# Side-chain replacements in a nanobody directed at an Allomuricauda GreA/GreB domain protein

The target was a protein from Allomuricauda containing a transcription elongation factor GreA/GreB C-terminal domain.

Target sequence: MKYGSLILEKNDFLMTRKFMKQNCIWEDYIHTGVLEILDLNLNNAVVLDEGQMPSDIVRLYSEVTLVGSSDHQDSFRLVPPGEEDATTNQISVTSSLGASLIGFSKGDRITYGLPGSKISFTIEKVKQGRQKVKLSISDGDMQKMVPEQ

Starting nanobody (VHH) sequence: QVQLVESGGGLVQAGGSLRLSCAASGFTISNYTLAWFRRAPGKEREFVAAILAFSGFTFYTDSVKGRFTISRDHAKNTVSLQMNSLRPEDTAVYYCAAREATYSWGISEDDYYWGQGTRVTVSA

Computed backbone of the complex, before any changes:
């Protein structure tokens, strides 16, 4: 990890936790794996205010370019659940791929999967969106949801 | 050796309550997703409830929301299921399950440690 930890802006952190809680489909083992990945990643993240954020962190509304082992590139925008759109390459933060990327930085290598079926990507580019996620959580909930640093 | 031991099952009338408990040994529950599954006669095992390792967020299958509450006790190394407003369709063997939180993809039932189960019978 480029910065020694995952990094999330405070509103991205709180809203990702809200989306995680609201979008569970536990009967689907792929979705339970996504929730467990998000749970681990959010527990380990450093939470910063907007003015402290590095510009190359994958956030809600970031455009991300990935490079695979064969130099194949894919680009997409990471969005809140309910805003996904395959025709414009918008993927949910609660998707398998989206959950694996939030809080990572340009140049990070993402390796995941079962032994013998692991896949790897490098985050080639991160372009921040003009839109930022809006907070919809009460002040009390915010205090309880922010992890210790 | 990892072990999960369920208790608290029994016979109860519809509208009644039971509390299931699961004692974990051989590991500390703090890094584990903990869950309850159930198997009704002639049916496949189905998800009932879970609590995530770090956030402590709880999730329930739709048919039990508002009636069942999963909880954990780190000091006792246990997970519990409080079952209220029981219905005959809740009749099943209830299994405690645990899985270590990892960065792994491709999660299946084989990734869980399983208890032996406790029988719950809800009479009309």

Residues were numbered sequentially along each chain, without an antibody numbering scheme. The site centred on a helical stretch of the target from Y29 to N44, where acidic E36 and D39 lay among hydrophobic L35, I37 and L40. It also took in helical R17, M20 and K21, a loop carrying W26, and the region around Y112. The starting binder met this surface mainly through CDR2 and CDR3.

All structures and effects on binding were computed predictions, not measurements. In each round, one replacement was made in the best design so far and judged against it.

## Round 1: E109L

E109L was flagged as a possible loss of affinity. The binder's E109, in CDR3, had rested against target Y29 and hydrogen-bonded to it, whereas the leucine variant could not be placed reliably. Leucine can lie against a ring but its side chain cannot accept a hydrogen bond, which suggested that the polar interaction mattered. Glutamate was retained.

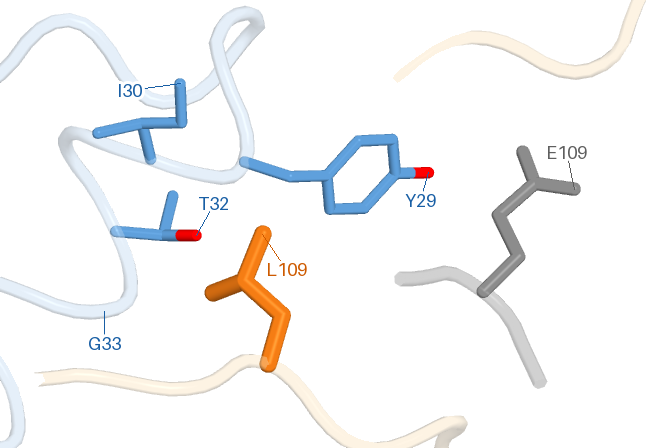
E109L laid onto the earlier pose, with the old side chain in gray, the new one in orange, and target Y29, I30, T32 and G33 in blue. Dashes in these pictures mark polar contacts in a single prediction; the description keeps to bonds found in a majority of the models.

## Round 2: F59W

Modelling indicated that F59W weakened the interface. In CDR2, F59 had nestled among target K21, C24, W26 and L35, and with tryptophan the binding mode became uncertain. The larger ring system may have overfilled a space suited to phenylalanine, which stayed.

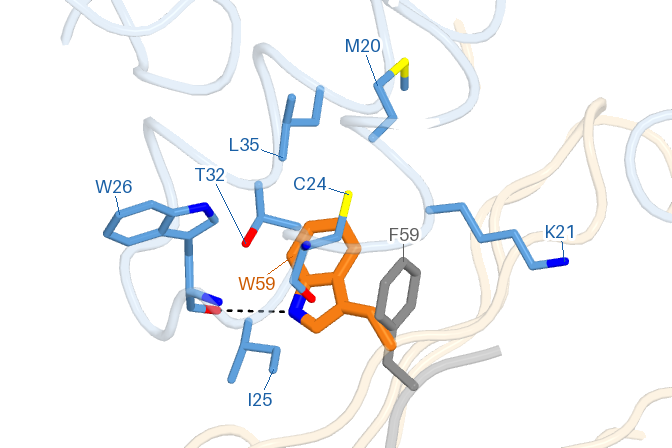
F59W with target K21, C24, W26 and L35.

## Round 3: L52F

According to the prediction, L52F made the binder worse at holding the target. L52 of CDR2 had lain against target W26 and D39, but no dependable complex emerged for the variant. A rigid aromatic ring probably fitted less readily there than the smaller, branched leucine, and the replacement was dropped.

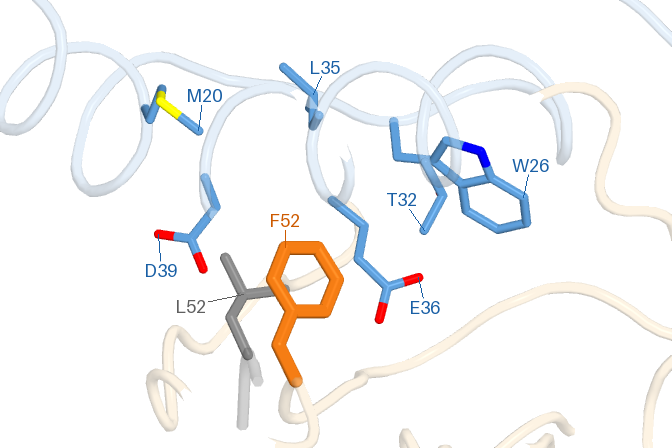
L52F beside target W26, L35, E36 and D39.

## Round 4: F57D

F57D yielded a binder expected to grip the target far less firmly. The ring of F57, in CDR2, had covered target R17, M20 and K21, while the variant had no well-defined position. Although aspartate might seem a match for the basic residues, their long aliphatic stems and the methionine apparently preferred a hydrophobic partner. F57 was kept.

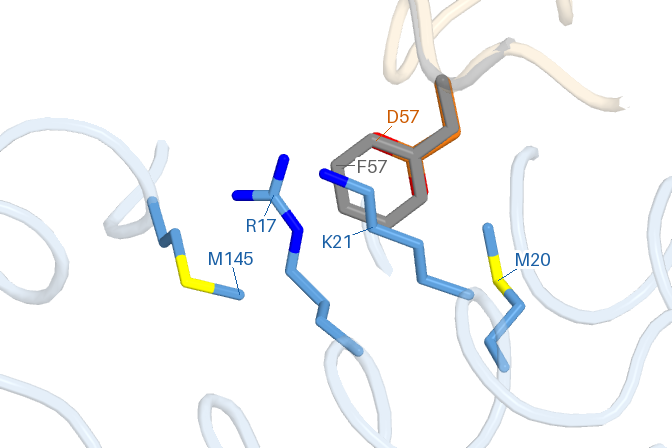
F57D laid onto the earlier pose, near target R17, M20, K21 and M145.

## Round 5: W105A

The computed effect of W105A on binding was an improvement. Tryptophan at this CDR3 position had pressed against target I37, S96, Y112 and G113, whereas alanine only grazed I37 and G113. A gain despite reduced contact suggested that the bulky indole had hindered the seating of the loop. W105A was carried forward.

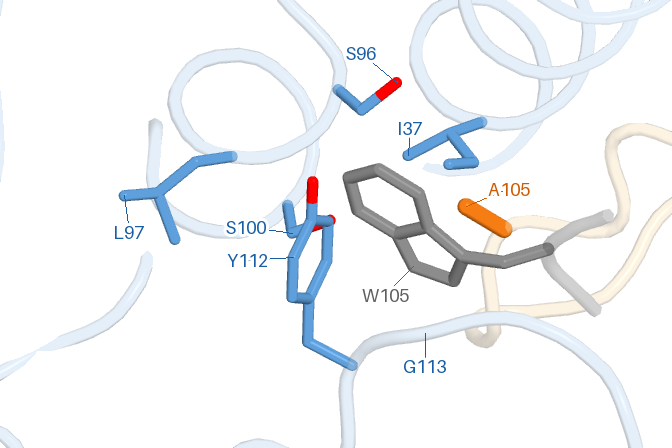
W105A among target I37, S96, Y112 and G113.

## Round 6: A53I

A53I was flagged for a large predicted loss of affinity. A53, in CDR2, had hydrogen-bonded through its backbone to target D39, and the variant gave no trustworthy arrangement. A β-branched side chain may have made it harder for the main chain to sit so close to the target helix. Alanine remained.

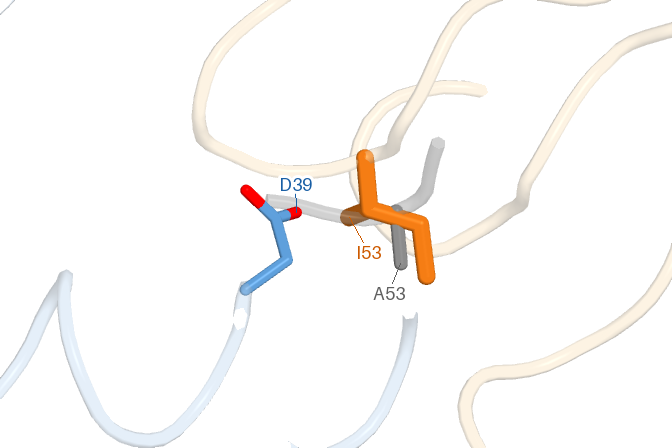
A53I next to target D39.

## Round 7: R99S

In the model, R99S greatly weakened the interface. R99 of CDR3 had leaned on target E36 and formed a salt bridge with it; with serine, the binder's placement was unresolved. Serine has neither the reach nor the charge of arginine, so it probably left this acid poorly compensated. R99 was preserved.

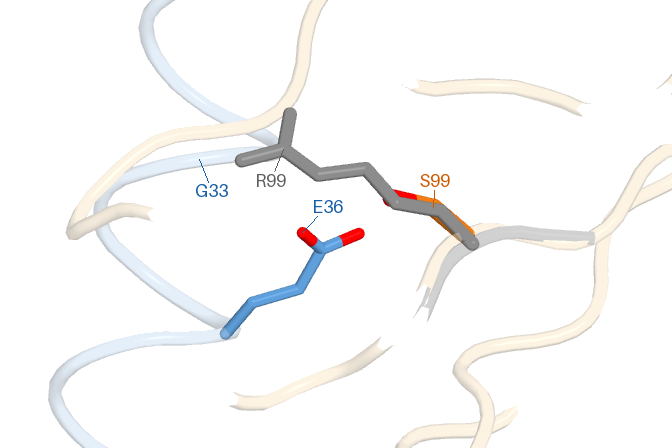
R99S laid onto the earlier pose, with target G33 and E36.

## Round 8: T102V

T102V was predicted to make the binder worse at holding the target. T102, in CDR3, had only brushed target I37 and L40, and valine made no consistent contact, although the binder's Y103 gained packing against I37. Because the two side chains are similar in shape, the loss hinted at a role for the threonine hydroxyl. The replacement was set aside.

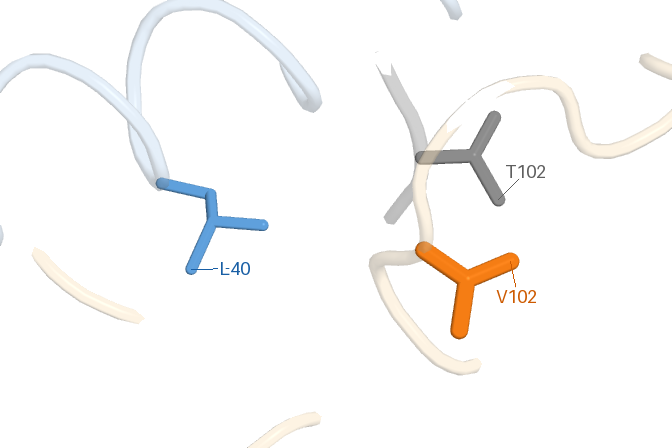
T102V near target L40.

## Round 9: F57P

F57P produced a binder with a far weaker modelled grip. In the best design so far, F57 rested on target K21, and the proline variant could not be positioned with confidence. Proline may have distorted CDR2, but it also shared with aspartate the loss of a broad aromatic face, the simpler explanation for both results. Phenylalanine again stayed.

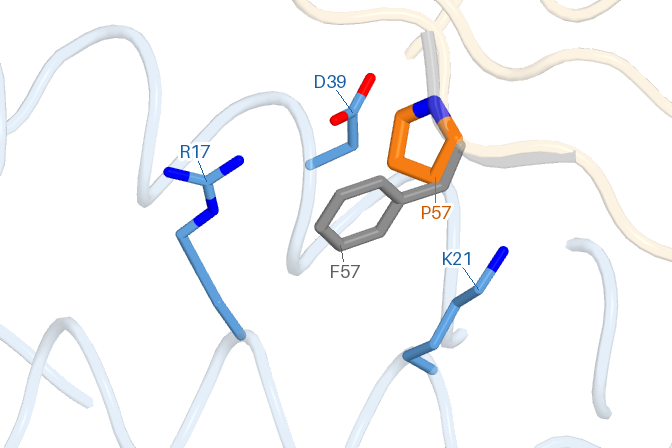
F57P laid onto the earlier pose, with target R17, K21 and D39.

## Round 10: F54H

The predicted effect of F54H was a reduction in binding. F54 of CDR2 had packed against target D39, L40 and N43, with a backbone hydrogen bond to D39. Histidine still met L40 and N43 and added a hydrogen bond to N43, but lost the D39 contacts. Elsewhere, binder D62 and A101 gained packing against target I25 and E36, respectively, while binder T33 lost its packing against E36. The new interactions apparently did not make up for the old, and F54 was kept.

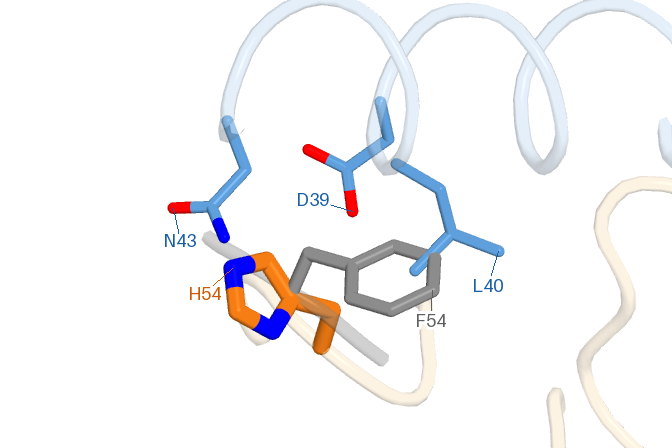
F54H with target D39, L40 and N43.

## Round 11: A50E

The prediction flagged A50E as a large loss of affinity. A50, in CDR2, had sat against target W26, and glutamate left no reliable bound structure. A longer, charged side chain would probably be both crowded and shielded from water beside that indole. Alanine was retained.

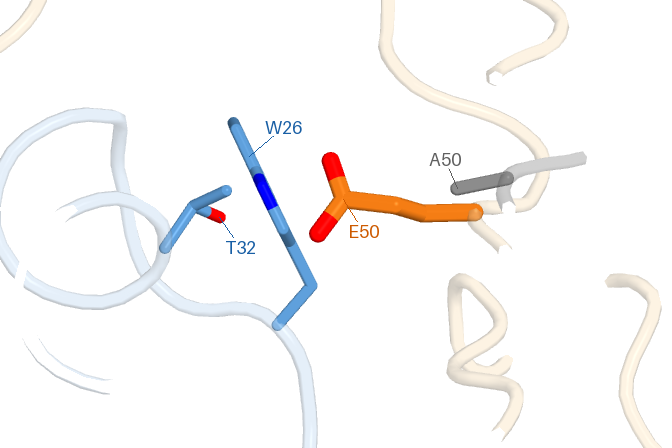
A50E beside target W26 and T32.

## Round 12: T102D

Modelling indicated that T102D weakened the interface. Like valine, aspartate lost threonine's light touch on target I37 and L40 and made no lasting contact of its own. Both a nonpolar and a charged substitute had thus fared worse, for reasons these sparse contacts did not establish. T102 remained.

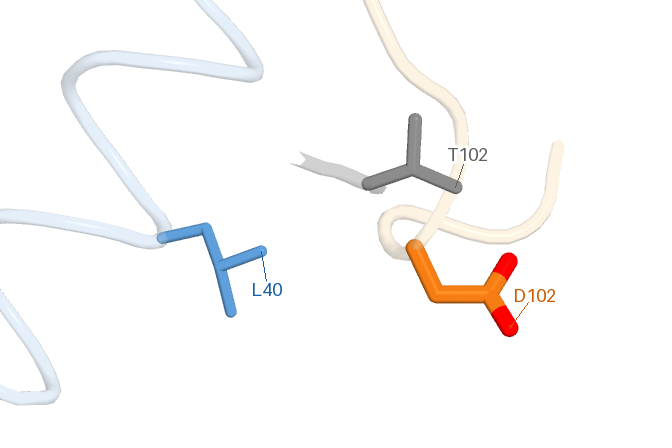
T102D near target L40.

## Round 13: F54S

According to the prediction, F54S made the binder far worse at holding the target. Where phenylalanine had spanned target D39, L40 and N43, serine gave no settled binding mode. The milder loss with histidine suggested that a ring was valuable on this face of the helix, preferably a hydrophobic one. The replacement was discarded.

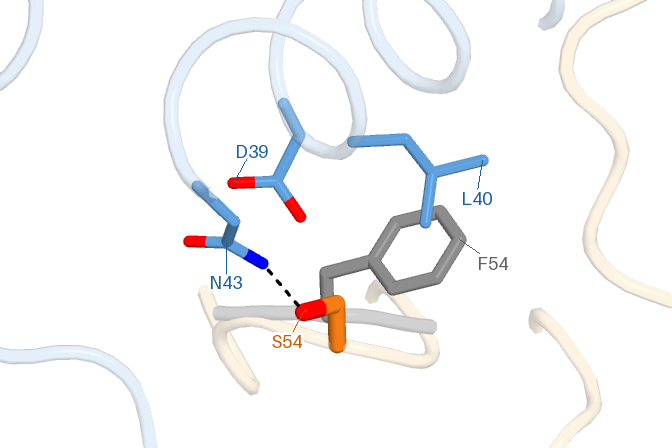
F54S with target D39, L40 and N43.

## Round 14: G106V

G106V yielded a binder expected to grip the target more firmly. Glycine at this CDR3 position had made no persistent contact, whereas valine lodged against target Y112, L114, P115 and K118. The binder's adjacent I107 also gained packing against target T32 and a main-chain hydrogen bond with the backbone of target G113. Valine plausibly filled an unused hydrophobic patch while steadying the loop. The best design so far became W105A+G106V.

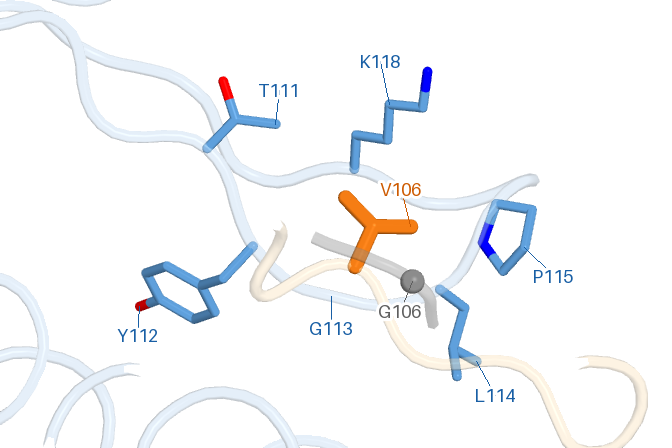
G106V, with the earlier binder laid onto the new pose, beside target Y112, G113, L114, P115 and K118.

## Round 15: A53I

On the W105A+G106V background, the computed effect of A53I was a reduction in binding. Isoleucine preserved alanine's backbone hydrogen bond to target D39, so the contacts did not explain the loss. The penalty was smaller than in round 6, perhaps because CDR3 now anchored the binder better, but A53 was still retained.

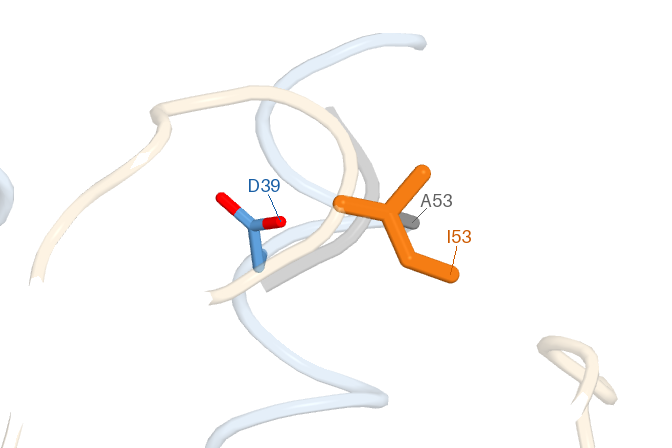
A53I with target D39.

## Round 16: I107V

I107V was flagged for a large drop in predicted affinity. In CDR3, I107 had packed against target Y29, T32 and G33 and paired backbone to backbone with G113. Valine kept all of this except the T32 contact. The extra methylene of isoleucine therefore seemed important for reaching the helix, although so small a change in contacts hardly accounted for the size of the loss. I107 stayed.

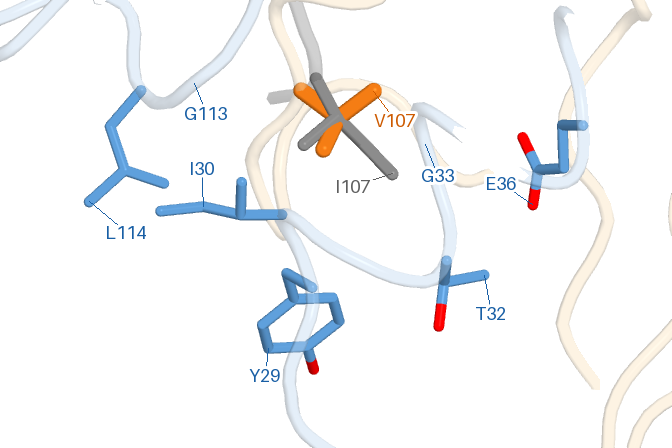
I107V among target Y29, T32, G33 and G113.

## Round 17: A105M

In the model, A105M greatly weakened the interface. A105 by then sat against target I37 and Y112. Methionine kept those contacts, reached target S100 and F104, and made a hydrogen bond between its backbone and that of G113, while binder F57 lost contact with target M20. As with tryptophan, more contact accompanied a poorer result, suggesting that bulk here disturbed the fit of the binder as a whole. Alanine was kept.

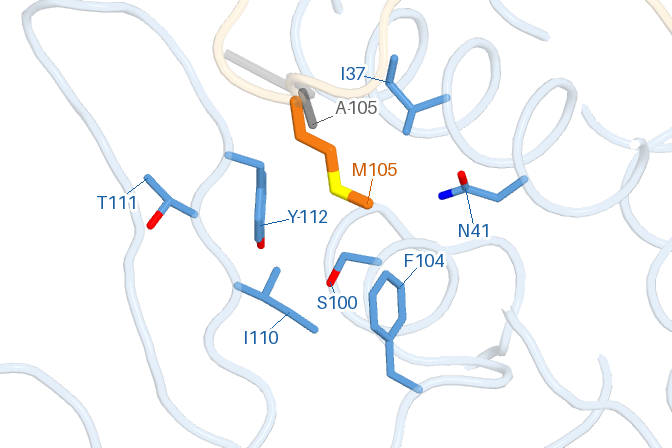
A105M among target I37, S100, F104 and Y112.

## Round 18: S55F

S55F was predicted to make the binder better at holding the target. S55 of CDR2 had hydrogen-bonded to target D39 through both backbone and side chain. Phenylalanine kept the backbone bond and added packing against target R17, L42, N43 and P147. Binder T33 also gained a hydrogen bond to target E36, binder F54 paired backbones with target E148, and binder F57 came to rest on D39. The newly buried surface apparently outweighed the lost hydroxyl, and S55F was adopted.

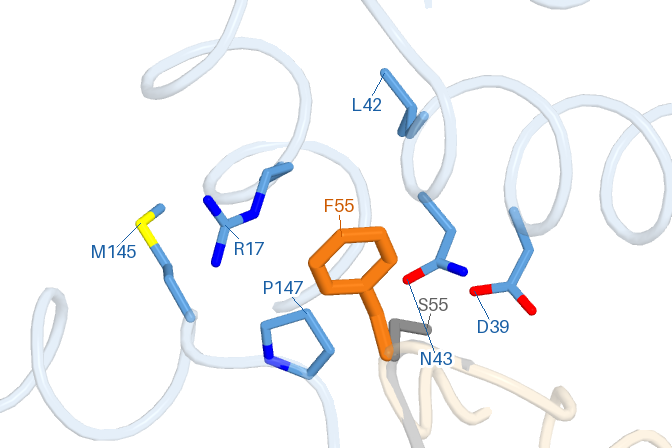
S55F among target R17, D39, L42, N43 and P147.

## S55F+W105A+G106V and the preferences of the target

The best design overall was S55F+W105A+G106V. It was predicted to bind far better than the starting nanobody, and its interface was modelled with confidence.

Final sequence: QVQLVESGGGLVQAGGSLRLSCAASGFTISNYTLAWFRRAPGKEREFVAAILAFFGFTFYTDSVKGRFTISRDHAKNTVSLQMNSLRPEDTAVYYCAAREATYSAVISEDDYYWGQGTRVTVSA

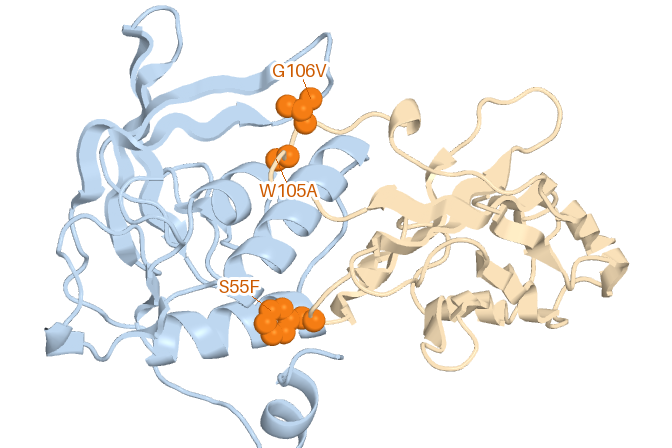
The final complex, with the target in pale blue, the binder in pale orange, and the side chains of S55F+W105A+G106V as orange spheres.

The predictions favoured a binder that satisfied the target's acidic residues and surrounded them with well-fitted hydrophobic side chains. Target D39 was held by the backbone of binder residues 53 to 55, and target E36 by a salt bridge from R99. Around these, CDR2 did best with phenylalanine at 54, 55, 57 and 59, leucine at 52, and a small alanine at 50 and 53. In CDR3, the preferred pattern was alanine at 105, valine at 106 against the target's Y112 to K118 segment, and isoleucine at 107 against the helix, together with threonine at 102 and glutamate at 109 beside target Y29.

The largest predicted penalties came from removing the aromatic rings at binder positions 54 or 57, giving up R99, shortening I107, placing glutamate at 50, or adding bulk at 53 or 105. Larger side chains at 52 and 59 were also disfavoured. Added size was rewarded only at 55 and 106, where small residues had left neighbouring target surface uncovered.